Changes to a nanobody and its predicted grip on the protein A2Z19_05945

The target is the UPF0235 protein A2Z19_05945 from an unclassified member of the Deltaproteobacteria, and its sequence, possibly one domain of a longer protein, is: MSKDYSSPDGTYVTLKIHLHPRAAHEEINGLRGDSVKVRVTAPALEDKANAALKKFVAKKLKIAVSHVEIIAGHHSREKLLRISGVTKAEVEKAFGIPLPPG
The binder is a nanobody, a single antibody domain of 121 residues, and the starting design is: EVQLVESGGGLVQAGGFLRLSCELRGSVSSTASVAWFRQAPGKEREFVAGMFSTTFYAEFVKGRFTISRDNAKSTVYLQMSSLKPEDTAIYFCARIRSGSGVFFSISDIYWGRGTQVTVSS

Predicted structure:
């Protein structure tokens, strides 16, 4: 089920991710260019890695998994995430990284 | 003031081709992130394709559409092929105010007026 990207009253953040599966631990691992590096323990199988990414991000932000959607890059390590109900500042604080200005 | 002007929509038979254009008017960086979204009647607007630091496509595109950019003409394109009736929608060009940063929010998006694509079976 796709999310409504035409809702200007809703608060959301879109985030570029570089995903690293098969990691020893799940972590936010800094920046790779303009992407946030994220490591997950799941195997390098698309569905499992994507599910692990969503669960990890949701847990880190203390929000429901349904608020984290992969909107592009399902078959790629470079992904575009939409996260509903959060601000840039909340994500920066939770991820513990300074993010480049937009 | 930033202004996005879409063109190239129309009526086409299934299996057909269209190229959508989006002219970026105003003070627009050549590195600004740009994207196409679409909205079918009664449905939510959904991401189609985007050029950020890398190019992204929604899964439903499956190689049928290509986003590209001509900075000399300040124009973004969406080349559409193998069109299906389910591709019928208003297609919107979008520019992200925050440039090529890792984040953008709804308040960072400049939207075009949209151009109608109708694919007949």
């Amino acid at each position: 089920m796709s999310k409504d990207y035409s809702s200007p009253d809703g608060t959301y953040v879109t985030l570029k991710i570089h995903l690293h599966p098969r990691a020893a631990h799940e972590e936010i691992n800094g920046l790779r260019g303009d992407s946030v590096k994220v490591r997950v323990t799941a195997p390098a199988l698309e569905d499992k890695a994507n599910a692990a990414l969503k669960k990890f991000v949701a847990k880190k932000l203390k929000i429901a998994v349904s608020h984290v959607e992969i909107i592009a890059g399902h078959h790629s390590r470079e992904k575009l995430l939409r996260i509903s109900g959060v601000t840039k500042a909340e994500v920066e604080k939770a991820f513990g990284i300074p993010l480049p200005p937009g | 003031e930033v202004q996005l002007v879409e063109s190239g929509g129309g009526l086409v038979q299934a299996g057909g081709f269209l190229r959508l254009s989006c002219e970026l008017r105003g003070s627009v960086s050549s590195t600004a992130s740009v994207a196409w979204f679409r909205q079918a009647p009664g449905k939510e607007r959904e991401f189609v394709a985007g050029m950020f630091s890398t190019t992204f496509y929604a899964e439903f595109v499956k190689g049928r559409f290509t986003i590209s950019r001509d900075n000399a003409k300040s124009t973004v394109y969406l080349q559409m092929s193998s069109l299906k009736p389910e591709d019928t929608a208003i297609y919107f060009c979008a520019r992200i105010r925050s440039g090529s940063g890792v984040f953008f929010s709804i308040s960072d998006i400049y939207w075009g007026r949209g151009t109608q694509v109708t694919v007949s079976s």

Where on the target is the site? It is a patch of strands (Y12 to K16, L31, S35, V36, I71, A72, E78 to L80, R82) flanked by helix residues Y5, K88, V91 and E92 and by loop residues D34, G73 to H75, I97 and P100. It mixes greasy side chains with charged ones of both signs. Residues are numbered sequentially along each chain.

How are the designs compared? Each is set against the parent, the best design so far. Structures and outcomes alike are computed, not measured: a change in binding here means a change in how favourably a structure prediction model rates the interface.

With V102K, is binding to the target tightened or loosened? Loosened, by the look of the prediction, so the parent stays as it is. Residue 102 of the binder lies in CDR3, its third binding loop. The change swaps a greasy side chain for a long, positively charged one. Neither version is placed reliably against the target, so the contacts cannot explain the result.

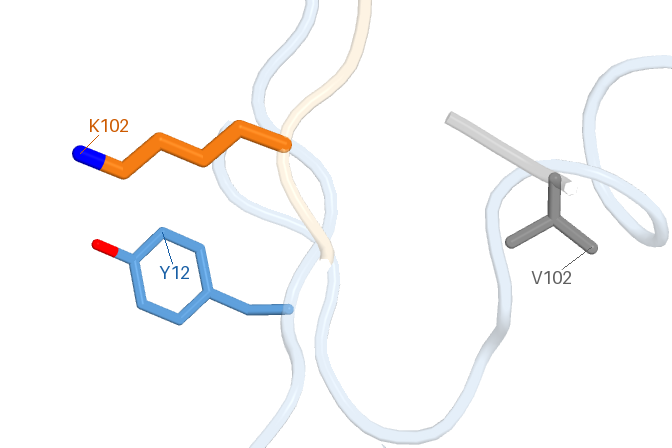
V102K in close-up, with the old side chain in gray, the new one in orange and target residue Y12 in blue; the old binder is laid onto the new pose. The close-ups each come from a single predicted structure, whose polar contacts are dashed; only those that persist from model to model count as bonds in the text.

Could you kindly advise me whether F52W+S98F weakens or strengthens the grip of this binder on the target? It is predicted to weaken it, and neither change is kept. Position 52 is in CDR2, the second binding loop, and 98 is in CDR3. One change enlarges an aromatic side chain; the other replaces a small polar one with a ring. No trustworthy placement exists before or after, so the reason stays open.

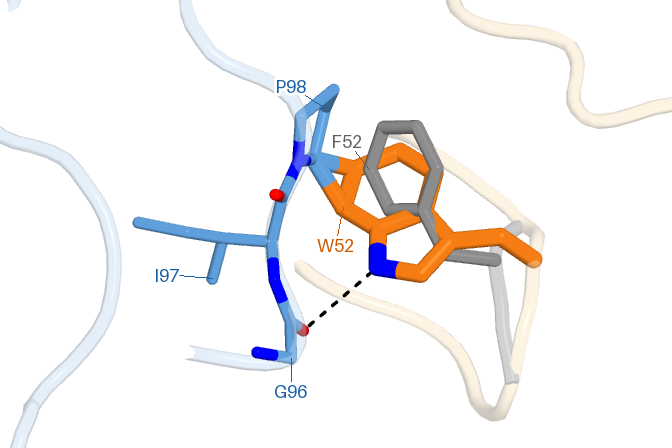
F52W in close-up with target residues G96, I97 and P98, the old binder laid onto the new pose.

How is the thermodynamic favourability of binding affected by F52Y+E59F? It is predicted to go down, and the parent is again retained. Both positions are in CDR2. F52Y adds a hydroxyl to the ring, while E59F trades a negative charge for a greasy ring. The model settles on no dependable pose for either version, so the loss cannot be assigned to one change or traced to a contact.

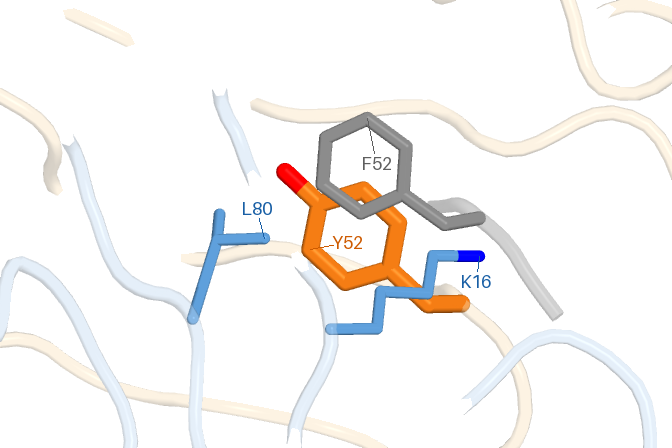
F52Y in close-up with target residues K16 and L80.

State how the T54S+F103L substitution alters the interaction between the binder and the target. The interaction is predicted to be enhanced, and this design becomes the new parent. In CDR3, L103 now nestles against the target's V13, L15, K88, V91, E92 and I97. In CDR2, S54 makes no lasting contact with the target. A compact greasy side chain probably suits this largely greasy pocket, though the two changes were not tested apart.

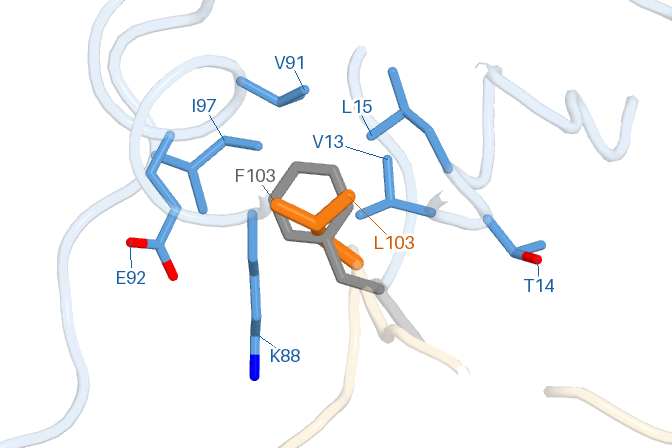
F103L in close-up with target residues V13, T14, L15, K88, V91, E92 and I97.

With F52L+I106E, is binding to the target tightened or loosened? Tightened by a wide margin, according to the model, and both changes carry forward. In CDR2, F52 rested on the target's K16 and L80; L52 keeps L80, and its backbone hydrogen-bonds to K16. In CDR3, I106 lay against Y12, which E106 only grazes. The backbone of the binder's G101 also loses a hydrogen bond to K16. Such a modest exchange does not account for so large a gain, nor does it show which change matters more.

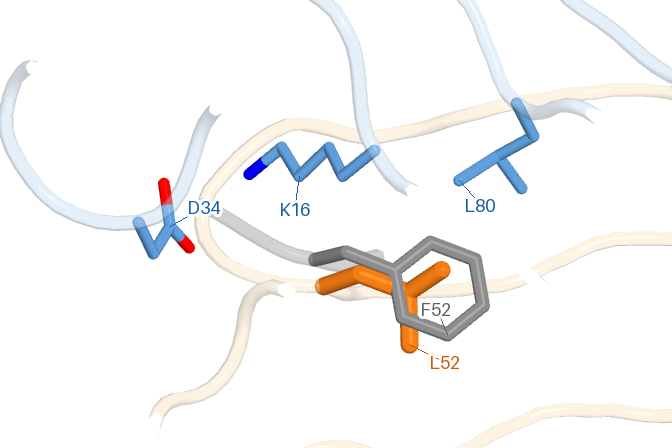
F52L in close-up with target residues K16, D34 and L80.

Could you kindly advise me whether V102I weakens or strengthens the grip of this binder on the target? Neither: the predicted grip is essentially unchanged, and V102 stays in the parent. Both side chains lie against the target's L31, D34 and I97, and both residues pair backbone to backbone with K16. Isoleucine adds a contact with V36. The two are similar in size and equally greasy, which probably explains the small difference.

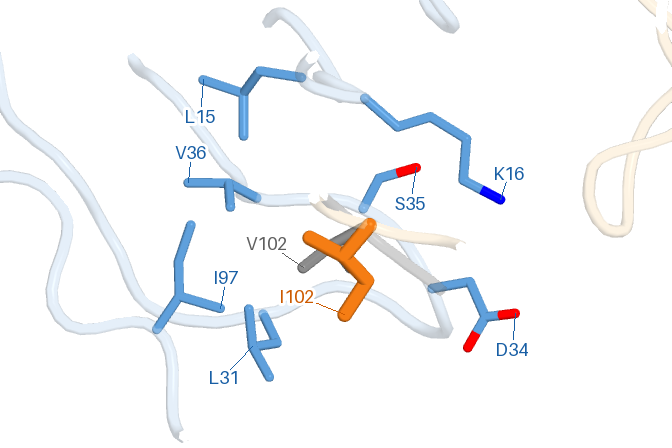
V102I in close-up with target residues L15, K16, L31, D34, S35, V36 and I97.

How is the thermodynamic favourability of binding affected by L52Y+F56V? It is predicted to go down sharply, so the parent keeps L52 and F56. In CDR2 of the parent, L52 touches L80 and bonds through its backbone to K16, while F56 covers the target's K16, A72, E78, K79 and L80. With both changed, the model no longer places the binder reliably. Valine is much smaller than phenylalanine and may leave that area poorly filled, but the tyrosine could be at fault as well.

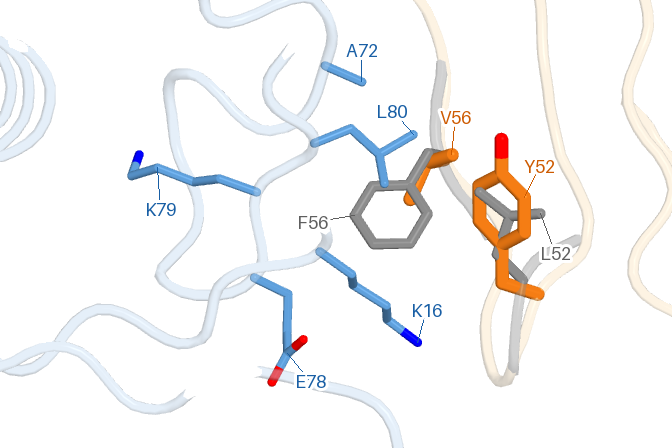
L52Y and F56V in close-up with target residues K16, A72, E78, K79 and L80, the variant laid onto the earlier design's pose.

State how the S105F substitution alters the interaction between the binder and the target. The interaction is predicted to be greatly diminished, and S105 remains. In CDR3, the small serine only brushes Y12, V13 and K88 of the target. Phenylalanine presses on V13, T87 and K88, and E106 gains a salt bridge with R82. Yet L103 loses V91 and E92, and V102 loses I97. The bulky ring probably disturbs its neighbours in the loop, costing more than its own contacts bring.

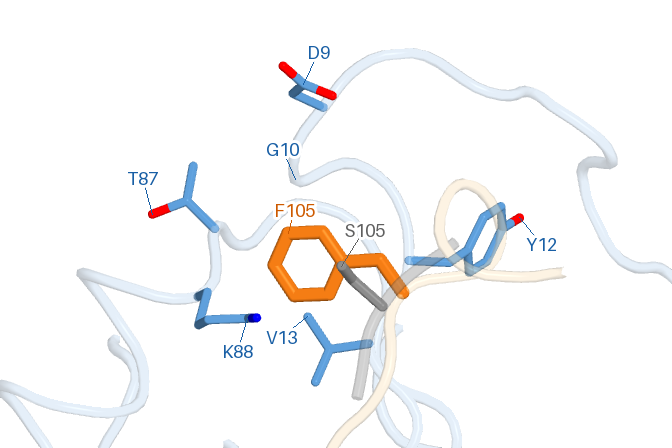
S105F in close-up with target residues D9, G10, Y12, V13, T87 and K88.

With S53R+L103D, is binding to the target tightened or loosened? Loosened severely, the model suggests, and the parent is untouched. In CDR2, S53 hydrogen-bonds to the target's D34; in CDR3, L103 fills the pocket around V13, L15, K88, V91, E92 and I97. Neither replacement has a reliable placement. A negative charge is probably a poor fit for that mostly greasy pocket, although the arginine's share is unknown.

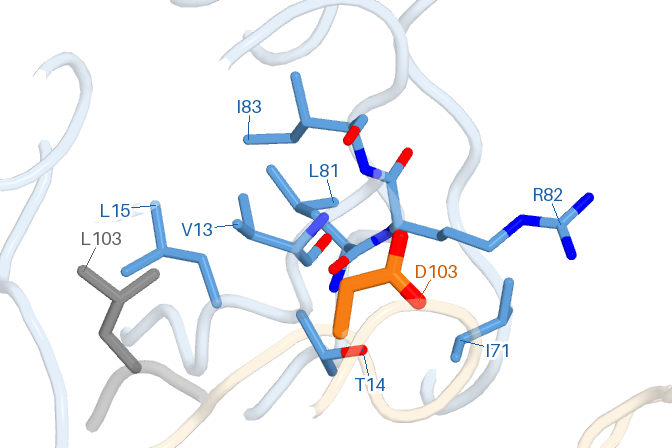
L103D in close-up with target residues V13, T14, L15, I71, L81, R82 and I83, the variant laid onto the earlier design's pose.

Could you kindly advise me whether S53D+F56E weakens or strengthens the grip of this binder on the target? It is predicted to weaken it greatly, and neither change is adopted. S53 gives up its place beside D34 and F56 its broad contact with K16, A72, E78, K79 and L80, with no dependable pose in exchange. Both new side chains are negative, and the parent residues sit beside the target's acidic D34 and E78, so repulsion is a plausible cause. The pair does not separate the two effects.

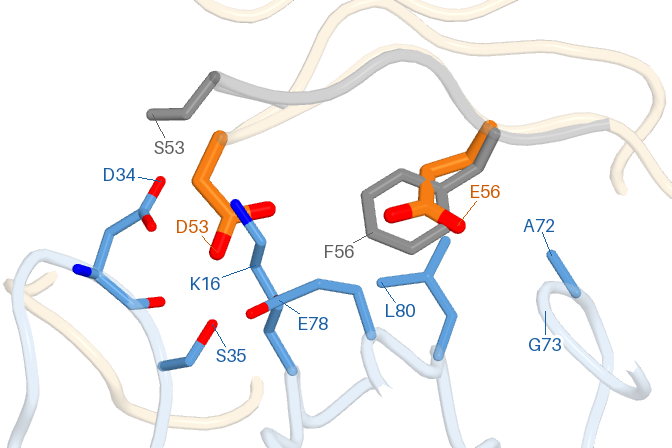
S53D and F56E in close-up with target residues K16, D34, S35, A72, G73, E78 and L80, the variant laid onto the earlier design's pose.

How is the thermodynamic favourability of binding affected by L52H+G99V? It is predicted to go down, and L52 and G99 are kept. In CDR2, H52 shifts to the target's D34, giving up L80 and the backbone bond to K16. In CDR3, G99 merely grazes P100, and V99 holds no lasting contact. Losing a greasy contact at L80 may contribute, but the valine was changed at the same time.

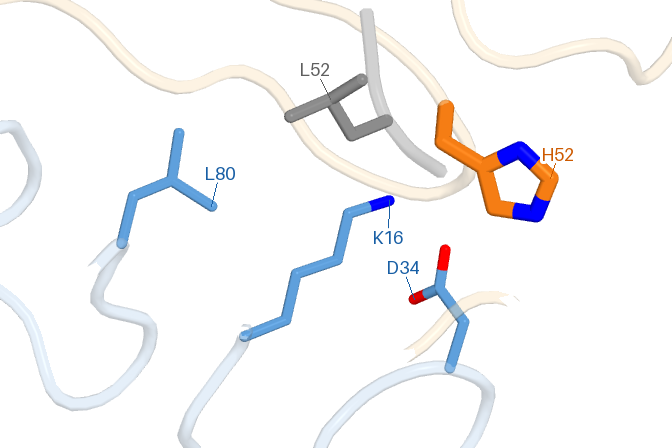
L52H in close-up with target residues K16, D34 and L80.

State how the L52R+S53Y substitution alters the interaction between the binder and the target. The interaction is predicted to be diminished, and the parent stands. R52 forms a salt bridge with the target's D34, and Y53 lies against the same residue. In return, L52's contact with L80 and backbone bond to K16 disappear, as does S53's hydrogen bond to D34. The new charge pairing apparently does not repay what is lost across the two positions.

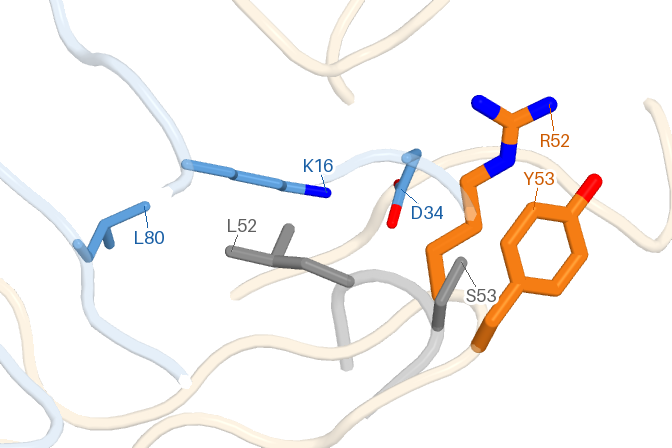
L52R and S53Y in close-up with target residues K16, D34 and L80.

With G99S, is binding to the target tightened or loosened? Seemingly neither, in the model's estimate, and G99 stays. The glycine's faint touch on the target's P100 goes, and S99 finds nothing steady to replace it. Elsewhere in the binder, F37, E106 and W111 come to rest on the target's Y5. Position 99 carries little of the interface, so a small side chain there probably matters little.

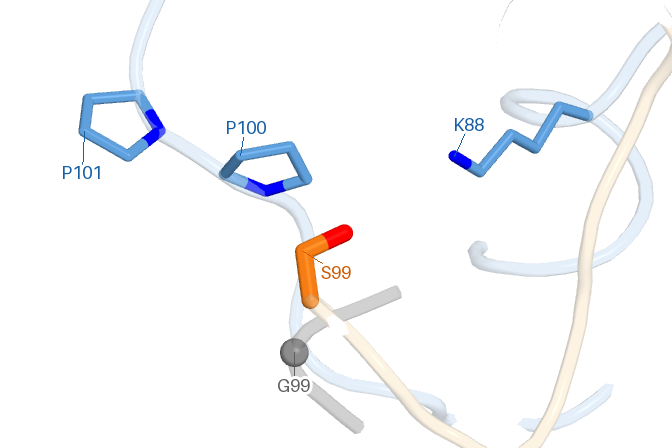
G99S in close-up with target residues K88, P100 and P101.

Could you kindly advise me whether F104H+S105T weakens or strengthens the grip of this binder on the target? It is predicted to weaken it greatly, so both CDR3 residues stay as they were. F104 pairs backbone to backbone with the target's T14 and also rests its side chain there, while S105 touches Y12, V13 and K88 lightly. Neither new residue is placed with confidence. Histidine is more polar than phenylalanine, which may hurt, but the contribution of the threonine cannot be ruled out.

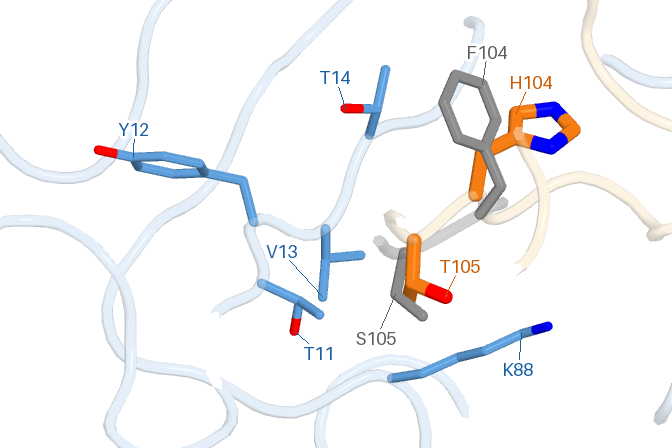
F104H and S105T in close-up with target residues T11, Y12, V13, T14 and K88.

How is the thermodynamic favourability of binding affected by V102T? It is predicted to go up, and T102 enters the new parent. The backbone pairing with the target's K16 survives, as do the contacts with D34 and I97, while the one with L31 is lost. The threonine side chain adds a hydrogen bond to the backbone of D34. Since this change was made alone, that polar bond is a likely source of the gain.

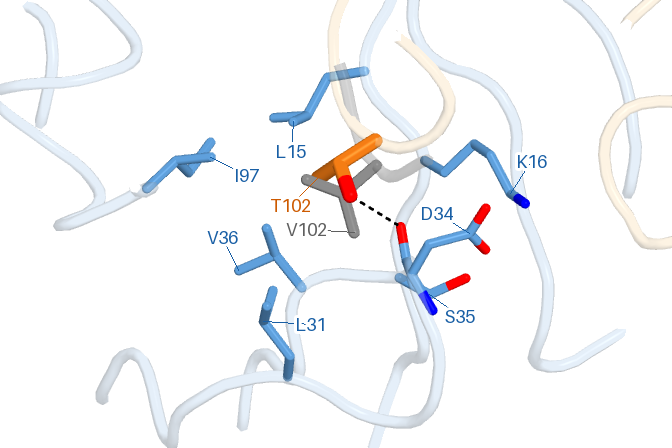
V102T in close-up with target residues L15, K16, L31, D34, S35, V36 and I97.

State how the F56D+G99L substitution alters the interaction between the binder and the target. The interaction is predicted to be greatly diminished, and the parent is unchanged. F56 loses its wide cover over K16, A72, E78, K79 and L80, and G99 its slight touch on P100; neither D56 nor L99 is placed reliably. A small negative side chain is probably a poor substitute for a large ring, particularly near E78, though the leucine may also contribute.

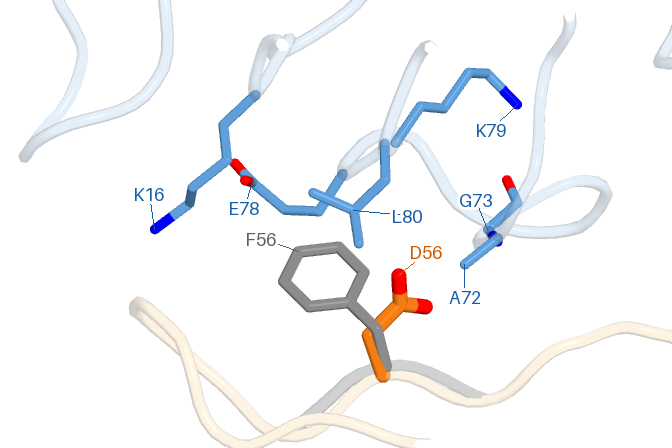
F56D in close-up with target residues K16, A72, G73, E78, K79 and L80, the variant laid onto the earlier design's pose.

Which design comes out best overall? It is the parent carrying F52L, T54S, V102T, F103L and I106E, predicted to bind far better than the start, with a confidently modelled interface: EVQLVESGGGLVQAGGFLRLSCELRGSVSSTASVAWFRQAPGKEREFVAGMLSSTFYAEFVKGRFTISRDNAKSTVYLQMSSLKPEDTAIYFCARIRSGSGTLFSESDIYWGRGTQVTVSS

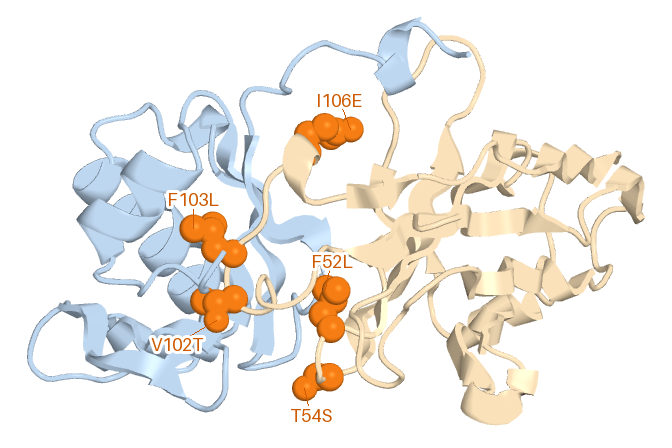
The whole final complex, with the target in pale blue, the binder in pale orange and the side chains that differ from the start as orange spheres.

What, then, does this target want from a binder? The predictions favor a greasy CDR2 contact: F56 over K16, A72, E78, K79 and L80, with F47 beside it on I71, A72 and L80. Valine, glutamate and aspartate at 56 all fared far worse, though always alongside another change. At 52, leucine is in the best design, while aromatic, histidine and arginine versions fared worse, again never alone. S53 is best left as a small partner for D34, since arginine, aspartate and tyrosine all appeared in weaker pairs.

In CDR3, the predictions favor threonine at 102, which can bond to D34's backbone; valine and isoleucine are about equal, and lysine looked poor in the starting design. They favor leucine at 103 for the greasy pocket and F104 against T14, and a small residue at 105, where phenylalanine alone was very costly. Position 99 tolerates serine, but larger greasy residues there appeared only in weaker pairs.

Around this core, untested by any change, E44 pairs with R82 and D108 with K88, matching opposite charges, while R45, F92 and W111 rest on Y5. E59 meets H74 and H75, and its one replacement, phenylalanine, came in a weaker pair. What to avoid, on these predictions, is acid in the greasy contacts at 56 and 103, bulk at 105, and giving up L80 merely to gain a charge pairing with D34.